The target is the THUMP domain of a probable tRNA sulfurtransferase from Thermococcus kodakarensis.

Target sequence: REATEVLTRVFGIVSLSPAMEVDAELEKINKTALKLFRKKKRELNLEKPKFRVTARRITKEFPLKSPEIQAKVGEYILENEESEVNLHEYDIEVGVELMEGKAYIFVDK

Starting antibody Fv: VH: QVQLVQSGAEVKKPGASVKVSCKAFGYSFTNYYIHWVRQAPGQGLEWVGWINLFDGDTNYAQKFQGRVTMTRDTSISTAYMELSRLRSDDTAVYYCARTLFVYSRFDIWGQGTMVTVSS VL: DIQMTQSPSSVSASVGDRVTIACRASESVLKYLNWYQQRPGKAPQLLIYAAKKLHSGVPSRFSGSGSGTDFTLTINSLQPEDFATYYCQQVYISPVTFGGGTKLEIK

The site centres on the target helix bearing P67 to E79, flanked by L26 and by loops carrying L64 and V85 to H88. Antibody residues are marked heavy or light, and numbering is sequential along each chain. Every structure and outcome here is computed, not measured. The starting design is the current lead until a candidate beats it.

## Candidate 1

With heavy F54Q/Y103N and light I93Y/S94K, is binding tightened or loosened? Loosened, by the prediction. Light S94's backbone hydrogen bond to target E68 disappears, and the new lysine sits by target K65, where like charges probably repel. Heavy N103 only brushes target E68, which the tyrosine rested against. Heavy Q54 and light Y93 keep their partners, but no edit can be blamed alone.

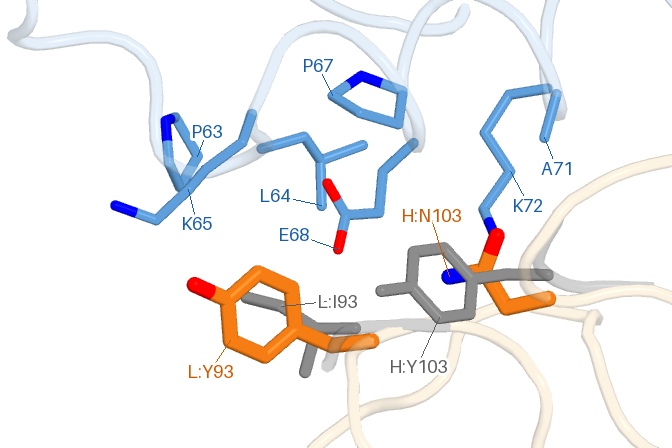
Light I93Y and heavy Y103N near target L64, K65 and E68, with old side chains gray, new ones orange and target residues blue. The close-ups each come from a single predicted structure, whose polar contacts are dashed; the description keeps to bonds found in a majority of the models.

## Candidate 2

Where does heavy D57N/R105P land relative to the current lead? On par, as modelled. Heavy 57 has no steady target contact either way. Proline removes the salt bridge to target E75, perhaps offset as heavy S104 hydrogen-bonds to that glutamate and heavy W50 meets target P67.

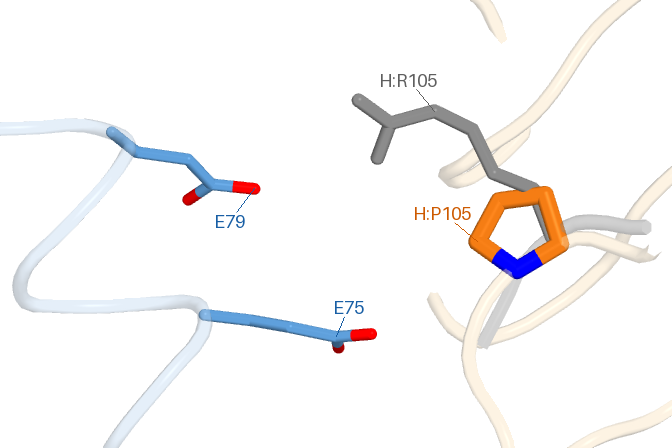
Heavy R105P beside target E75 and E79.

## Candidate 3

What happens to binding with heavy N31F/F101Y? It is predicted to get far weaker, and the antibody cannot be placed reliably. Phenylalanine cannot reproduce heavy N31's hydrogen bond to the target L87 backbone, and tyrosine adds a hydroxyl where heavy F101 meets the nonpolar target L78 and V85. Either could be responsible.

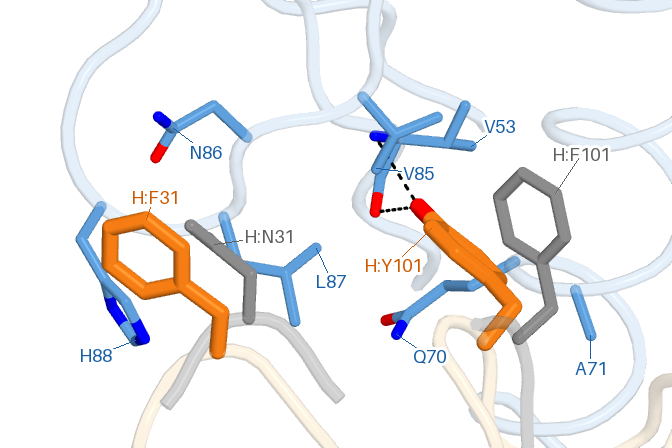
Heavy N31F/F101Y with target A71, V85, N86 and L87.

## Candidate 4

Would you expect light Y32E/Y92I to loosen the antibody's hold? Yes, the predicted hold loosens greatly, leaving no trustworthy binding arrangement. In the lead, both tyrosines lie against target K72, with light Y32 also reaching target L26 and light Y92 target L64. Rings suit a lysine's long side chain and charge, so losing them together plausibly hurts.

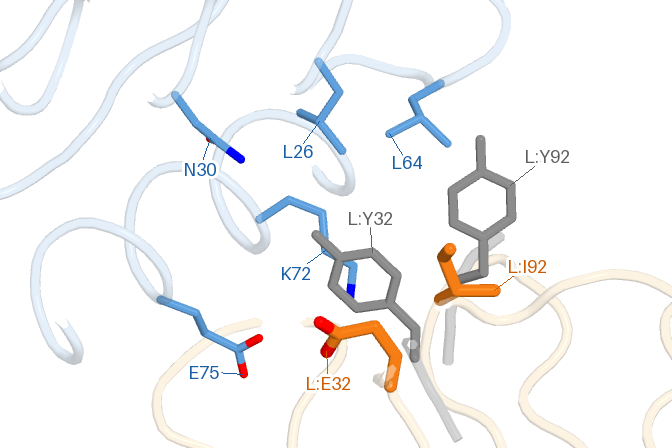
Light Y32E/Y92I around target L26, L64 and K72.

## Candidate 5

Does light Y32W tighten or loosen binding? Neither, by the look of the model. Tryptophan exchanges target L26 for E75 but stays against target K72, and heavy W50 gains contact with target P67. A different aromatic ring apparently serves as well.

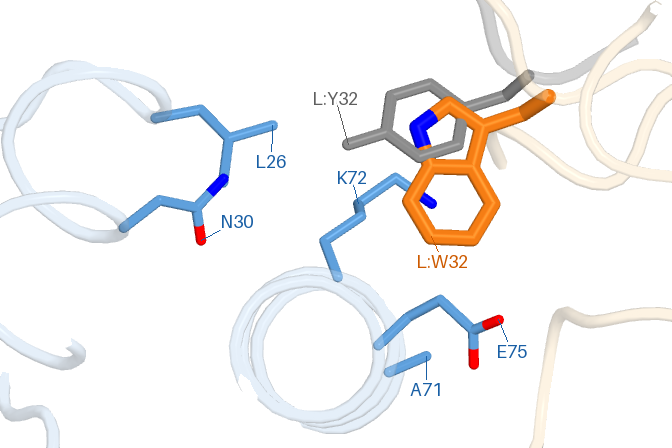
Light Y32W near target L26, K72 and E75.

## Candidate 6

Where does heavy S28D/N52L/F101L with light S94G land against the current lead? Above it in predicted binding, so all four edits carry forward. Heavy L52 adds nonpolar contact with target L87, heavy D28 finds no steady partner, and light G94 keeps the backbone bond to target E68. The smaller heavy L101 retains only target A71 and E75, and heavy R105 loses its salt bridge. These mixed changes do not reveal the source of the gain.

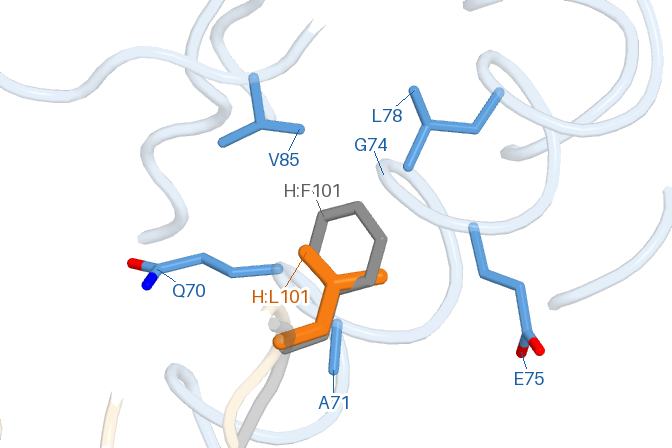
Heavy F101L facing target A71, E75, L78 and V85.

## Candidate 7

What happens if we go with heavy I34M/L101F and light Y92F/G94S? Nothing really; predicted binding is roughly unchanged. Heavy F101 regains its broad footprint and heavy R105 its salt bridge, but heavy L52 leaves target L87 and light K31 loses its bridge to target E79. Heavy M34 makes no steady contact. Both light positions keep their contacts, suggesting that light Y92's hydroxyl is dispensable.

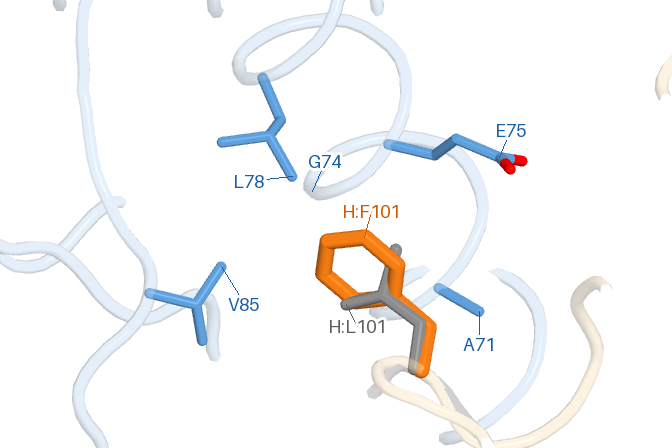
Heavy L101F with target A71, G74, E75, L78 and V85.

## Candidate 8

Would you expect heavy Y103A with light G94N to loosen the hold? No, the modelled hold is about the same. Alanine gives up the ring's contact with target E68, while light N94 keeps the backbone bond there. The antibody shifts, and a new backbone hydrogen bond between heavy V102 and target E75 may compensate.

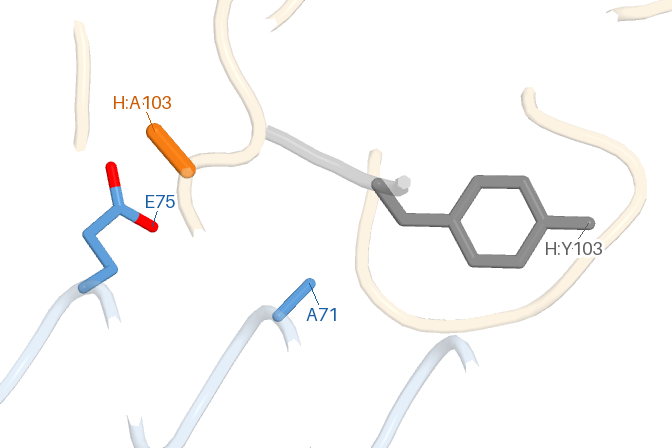
Heavy Y103A near target A71 and E75, with the old binder laid onto the new pose.

## Candidate 9

With heavy L52N/F54Y, is binding tightened or loosened? Slightly tightened, by the prediction, and this becomes the current lead. Heavy N52 only grazes target L87, while heavy Y54 preserves the ring's contact with target L87 and H88. Nearby hydrogen bonds may explain the gain: heavy D28 now reaches target H88, and heavy N31 the target V85 backbone.

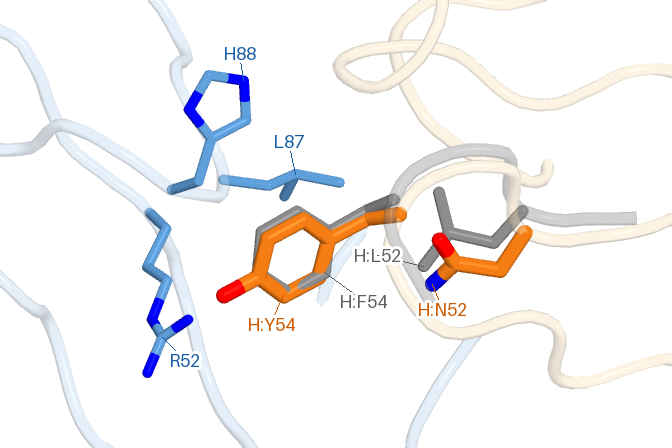
Heavy L52N/F54Y beside target R52, L87 and H88.

## Candidate 10

Where does heavy V102P land relative to the current lead? Above it, as computed, and it takes over. Valine touches only target P67, whereas proline fits against P67, Q70 and A71, and heavy Y33 gains a hydrogen bond to target Q70. The compact ring seems to match this turn of helix and may also stiffen the antibody loop.

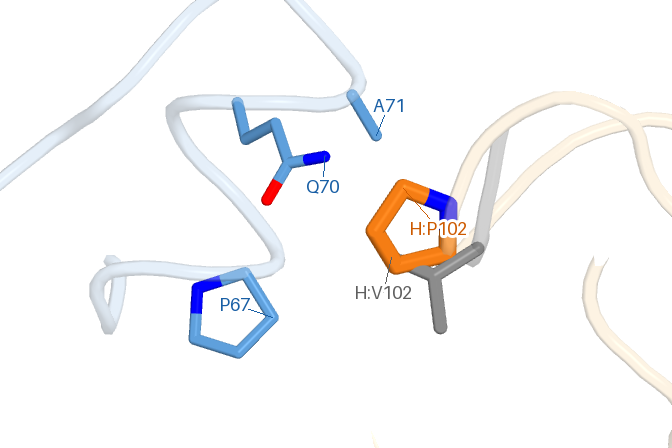
Heavy V102P against target P67, Q70 and A71.

## Candidate 11

What happens to binding with light A50H? It is predicted to change little, so the lead stays. Alanine scarcely reaches target E75 and E79; histidine hydrogen-bonds to both, and heavy R105 recovers its salt bridge. The new bonds may merely repay the cost of stripping water from these polar groups.

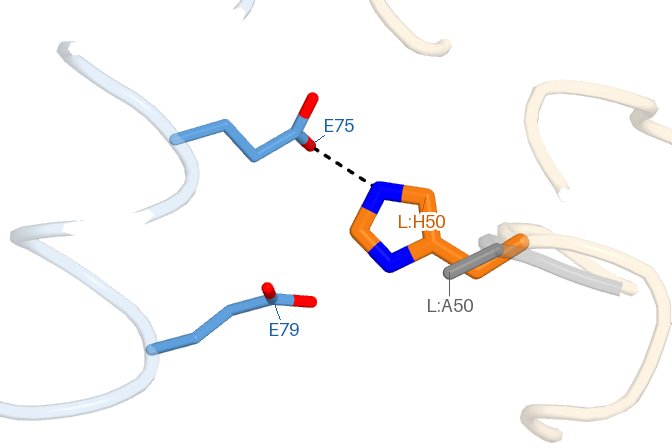
Light A50H next to target E75 and E79.

## Candidate 12

Would you expect heavy Y54F with light G94S to loosen the hold? No, the predicted hold is essentially unchanged. The ring still lies on target L87 and H88, and the backbone bond to target E68 survives. Neither contact appears to need a hydroxyl or to mind one.

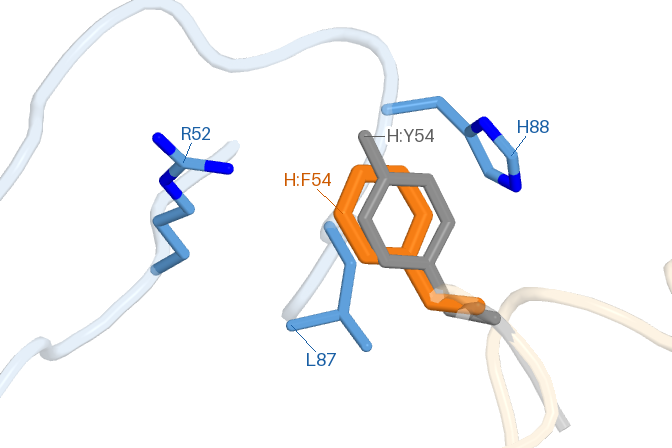
Heavy Y54F near target R52, L87 and H88.

## Candidate 13

Does heavy P102L tighten or loosen binding? It loosens it sharply, by the look of the model. Leucine keeps target P67 but loses Q70 and A71. Heavy Y33's bond to target Q70 and heavy W50's contact with target P67 also go. Proline's shape seems to matter more than hydrophobic bulk.

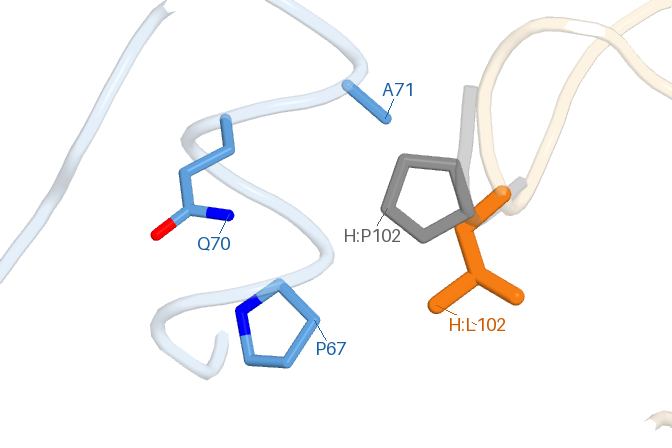
Heavy P102L by target P67, Q70 and A71.

## Candidate 14

Where does light V91G land against the current lead? Below it in predicted binding. The backbone bond to target K72 persists, but light Y92 slips off target L64. Glycine may leave this loop too flexible to support its neighbor, outweighing the contacts gained by the heavy chain.

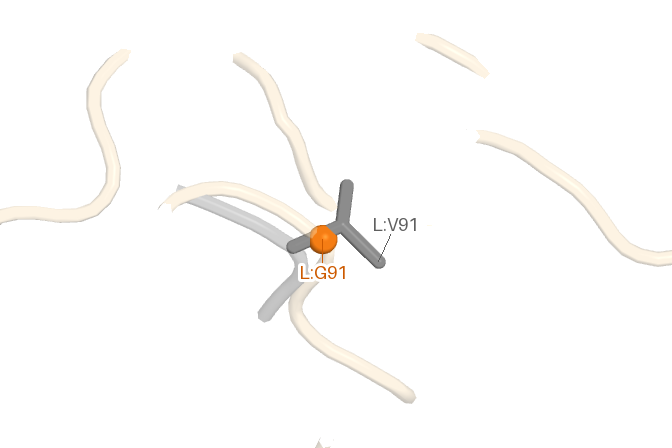
Light V91G, with no target residue close enough to be drawn.

## Candidate 15

What happens if we go with heavy T30L? Very little, according to the prediction. Threonine's hydrogen bond to target H88 gives way to a glancing touch, and heavy Y33 and P102 lose target Q70, while heavy L101 gains target V85. The contacts do not readily explain why these losses cost so little.

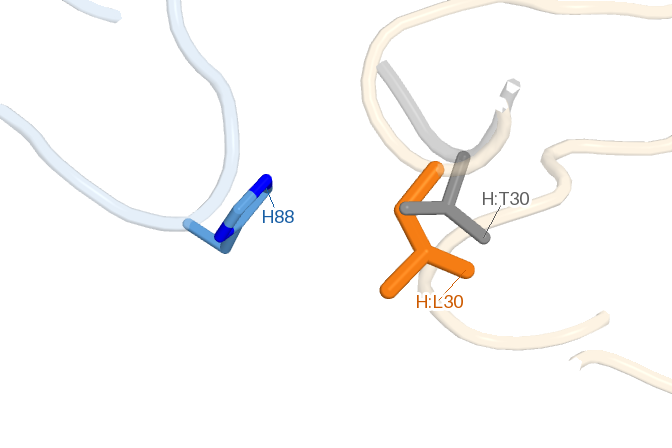
Heavy T30L beside target H88.

## Candidate 16

Would you expect light I93H to loosen the hold? No, the computed hold stays about level. Isoleucine lies against target L64 and E68; histidine leaves the leucine but hydrogen-bonds to the glutamate, and heavy R105's salt bridge returns. It looks like an even trade of nonpolar for polar contact.

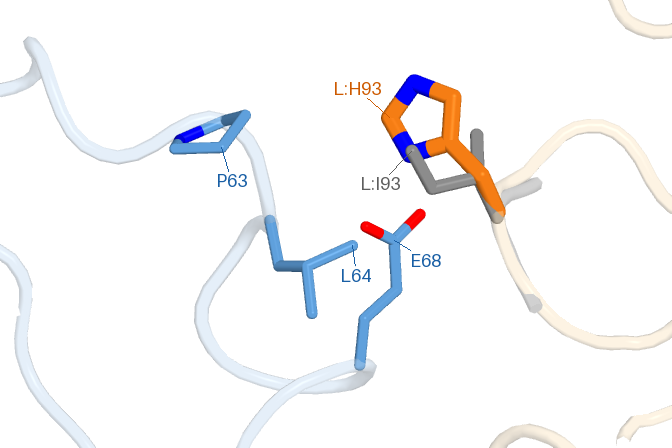
Light I93H with target P63, L64 and E68.

## Candidate 17

With heavy Y54F/P102V, is binding tightened or loosened? Loosened, as modelled. Heavy F54 keeps the ring contacts, but valine retreats to target P67 alone, and heavy Y33 loses its bond to target Q70. Removing proline is the likelier cause, since candidate 10 isolates its advantage over valine.

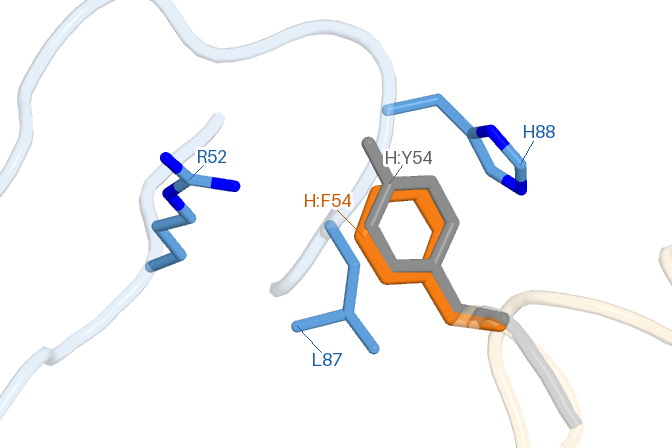
Heavy Y54F alongside target R52, L87 and H88.

## Candidate 18

Where does light L30G land relative to the current lead? On par, by the prediction. Leucine only skims target L26, so glycine probably gives up little. Light V91's bond to target K72 and light Y92's contact with target L64 also lapse, which suggests that losing the latter does not by itself explain candidate 14.

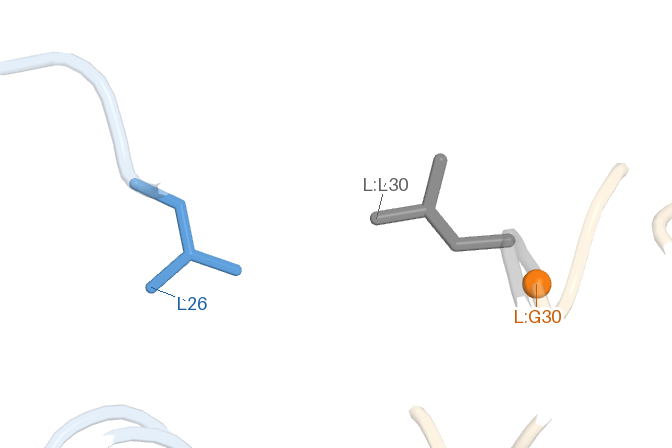
Light L30G near target L26.

## The final design and its lessons

The best design is candidate 10, predicted to bind far better than the start. It carries heavy S28D/F54Y/F101L/V102P and light S94G.

Final sequence: VH: QVQLVQSGAEVKKPGASVKVSCKAFGYDFTNYYIHWVRQAPGQGLEWVGWINLYDGDTNYAQKFQGRVTMTRDTSISTAYMELSRLRSDDTAVYYCARTLLPYSRFDIWGQGTMVTVSS VL: DIQMTQSPSSVSASVGDRVTIACRASESVLKYLNWYQQRPGKAPQLLIYAAKKLHSGVPSRFSGSGSGTDFTLTINSLQPEDFATYYCQQVYIGPVTFGGGTKLEIK

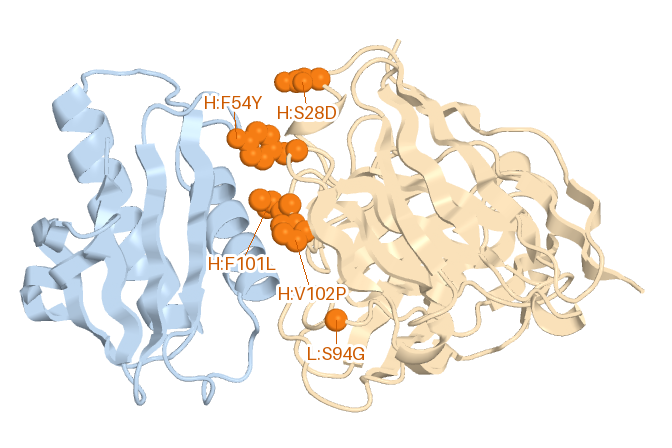
The final complex, with the target pale blue, the antibody pale orange and side chains that differ from the start as orange spheres.

The predictions most clearly favor proline at heavy 102, fitted against target P67, Q70 and A71, beside leucine or phenylalanine at heavy 101. Along target V85 to H88, they favor designs that keep a hydrogen-bonding asparagine at heavy 31, leucine at heavy 100 and an aromatic ring at heavy 54. On the light chain, favored designs have aromatics at 32 and 92 around target K72, valine at 91, a small neutral residue at 94 whose backbone bonds to target E68, and lysines at 31 and 53 paired with target E79.

They disfavor valine and especially leucine at heavy 102, and glycine at light 91. Judging only from combined edits, it also seems best to avoid a positive charge beside target K65, removing both rings around target K72, and heavy N31F/F101Y. Extra hydrogen bonds to the target's glutamates bring no clear predicted gain.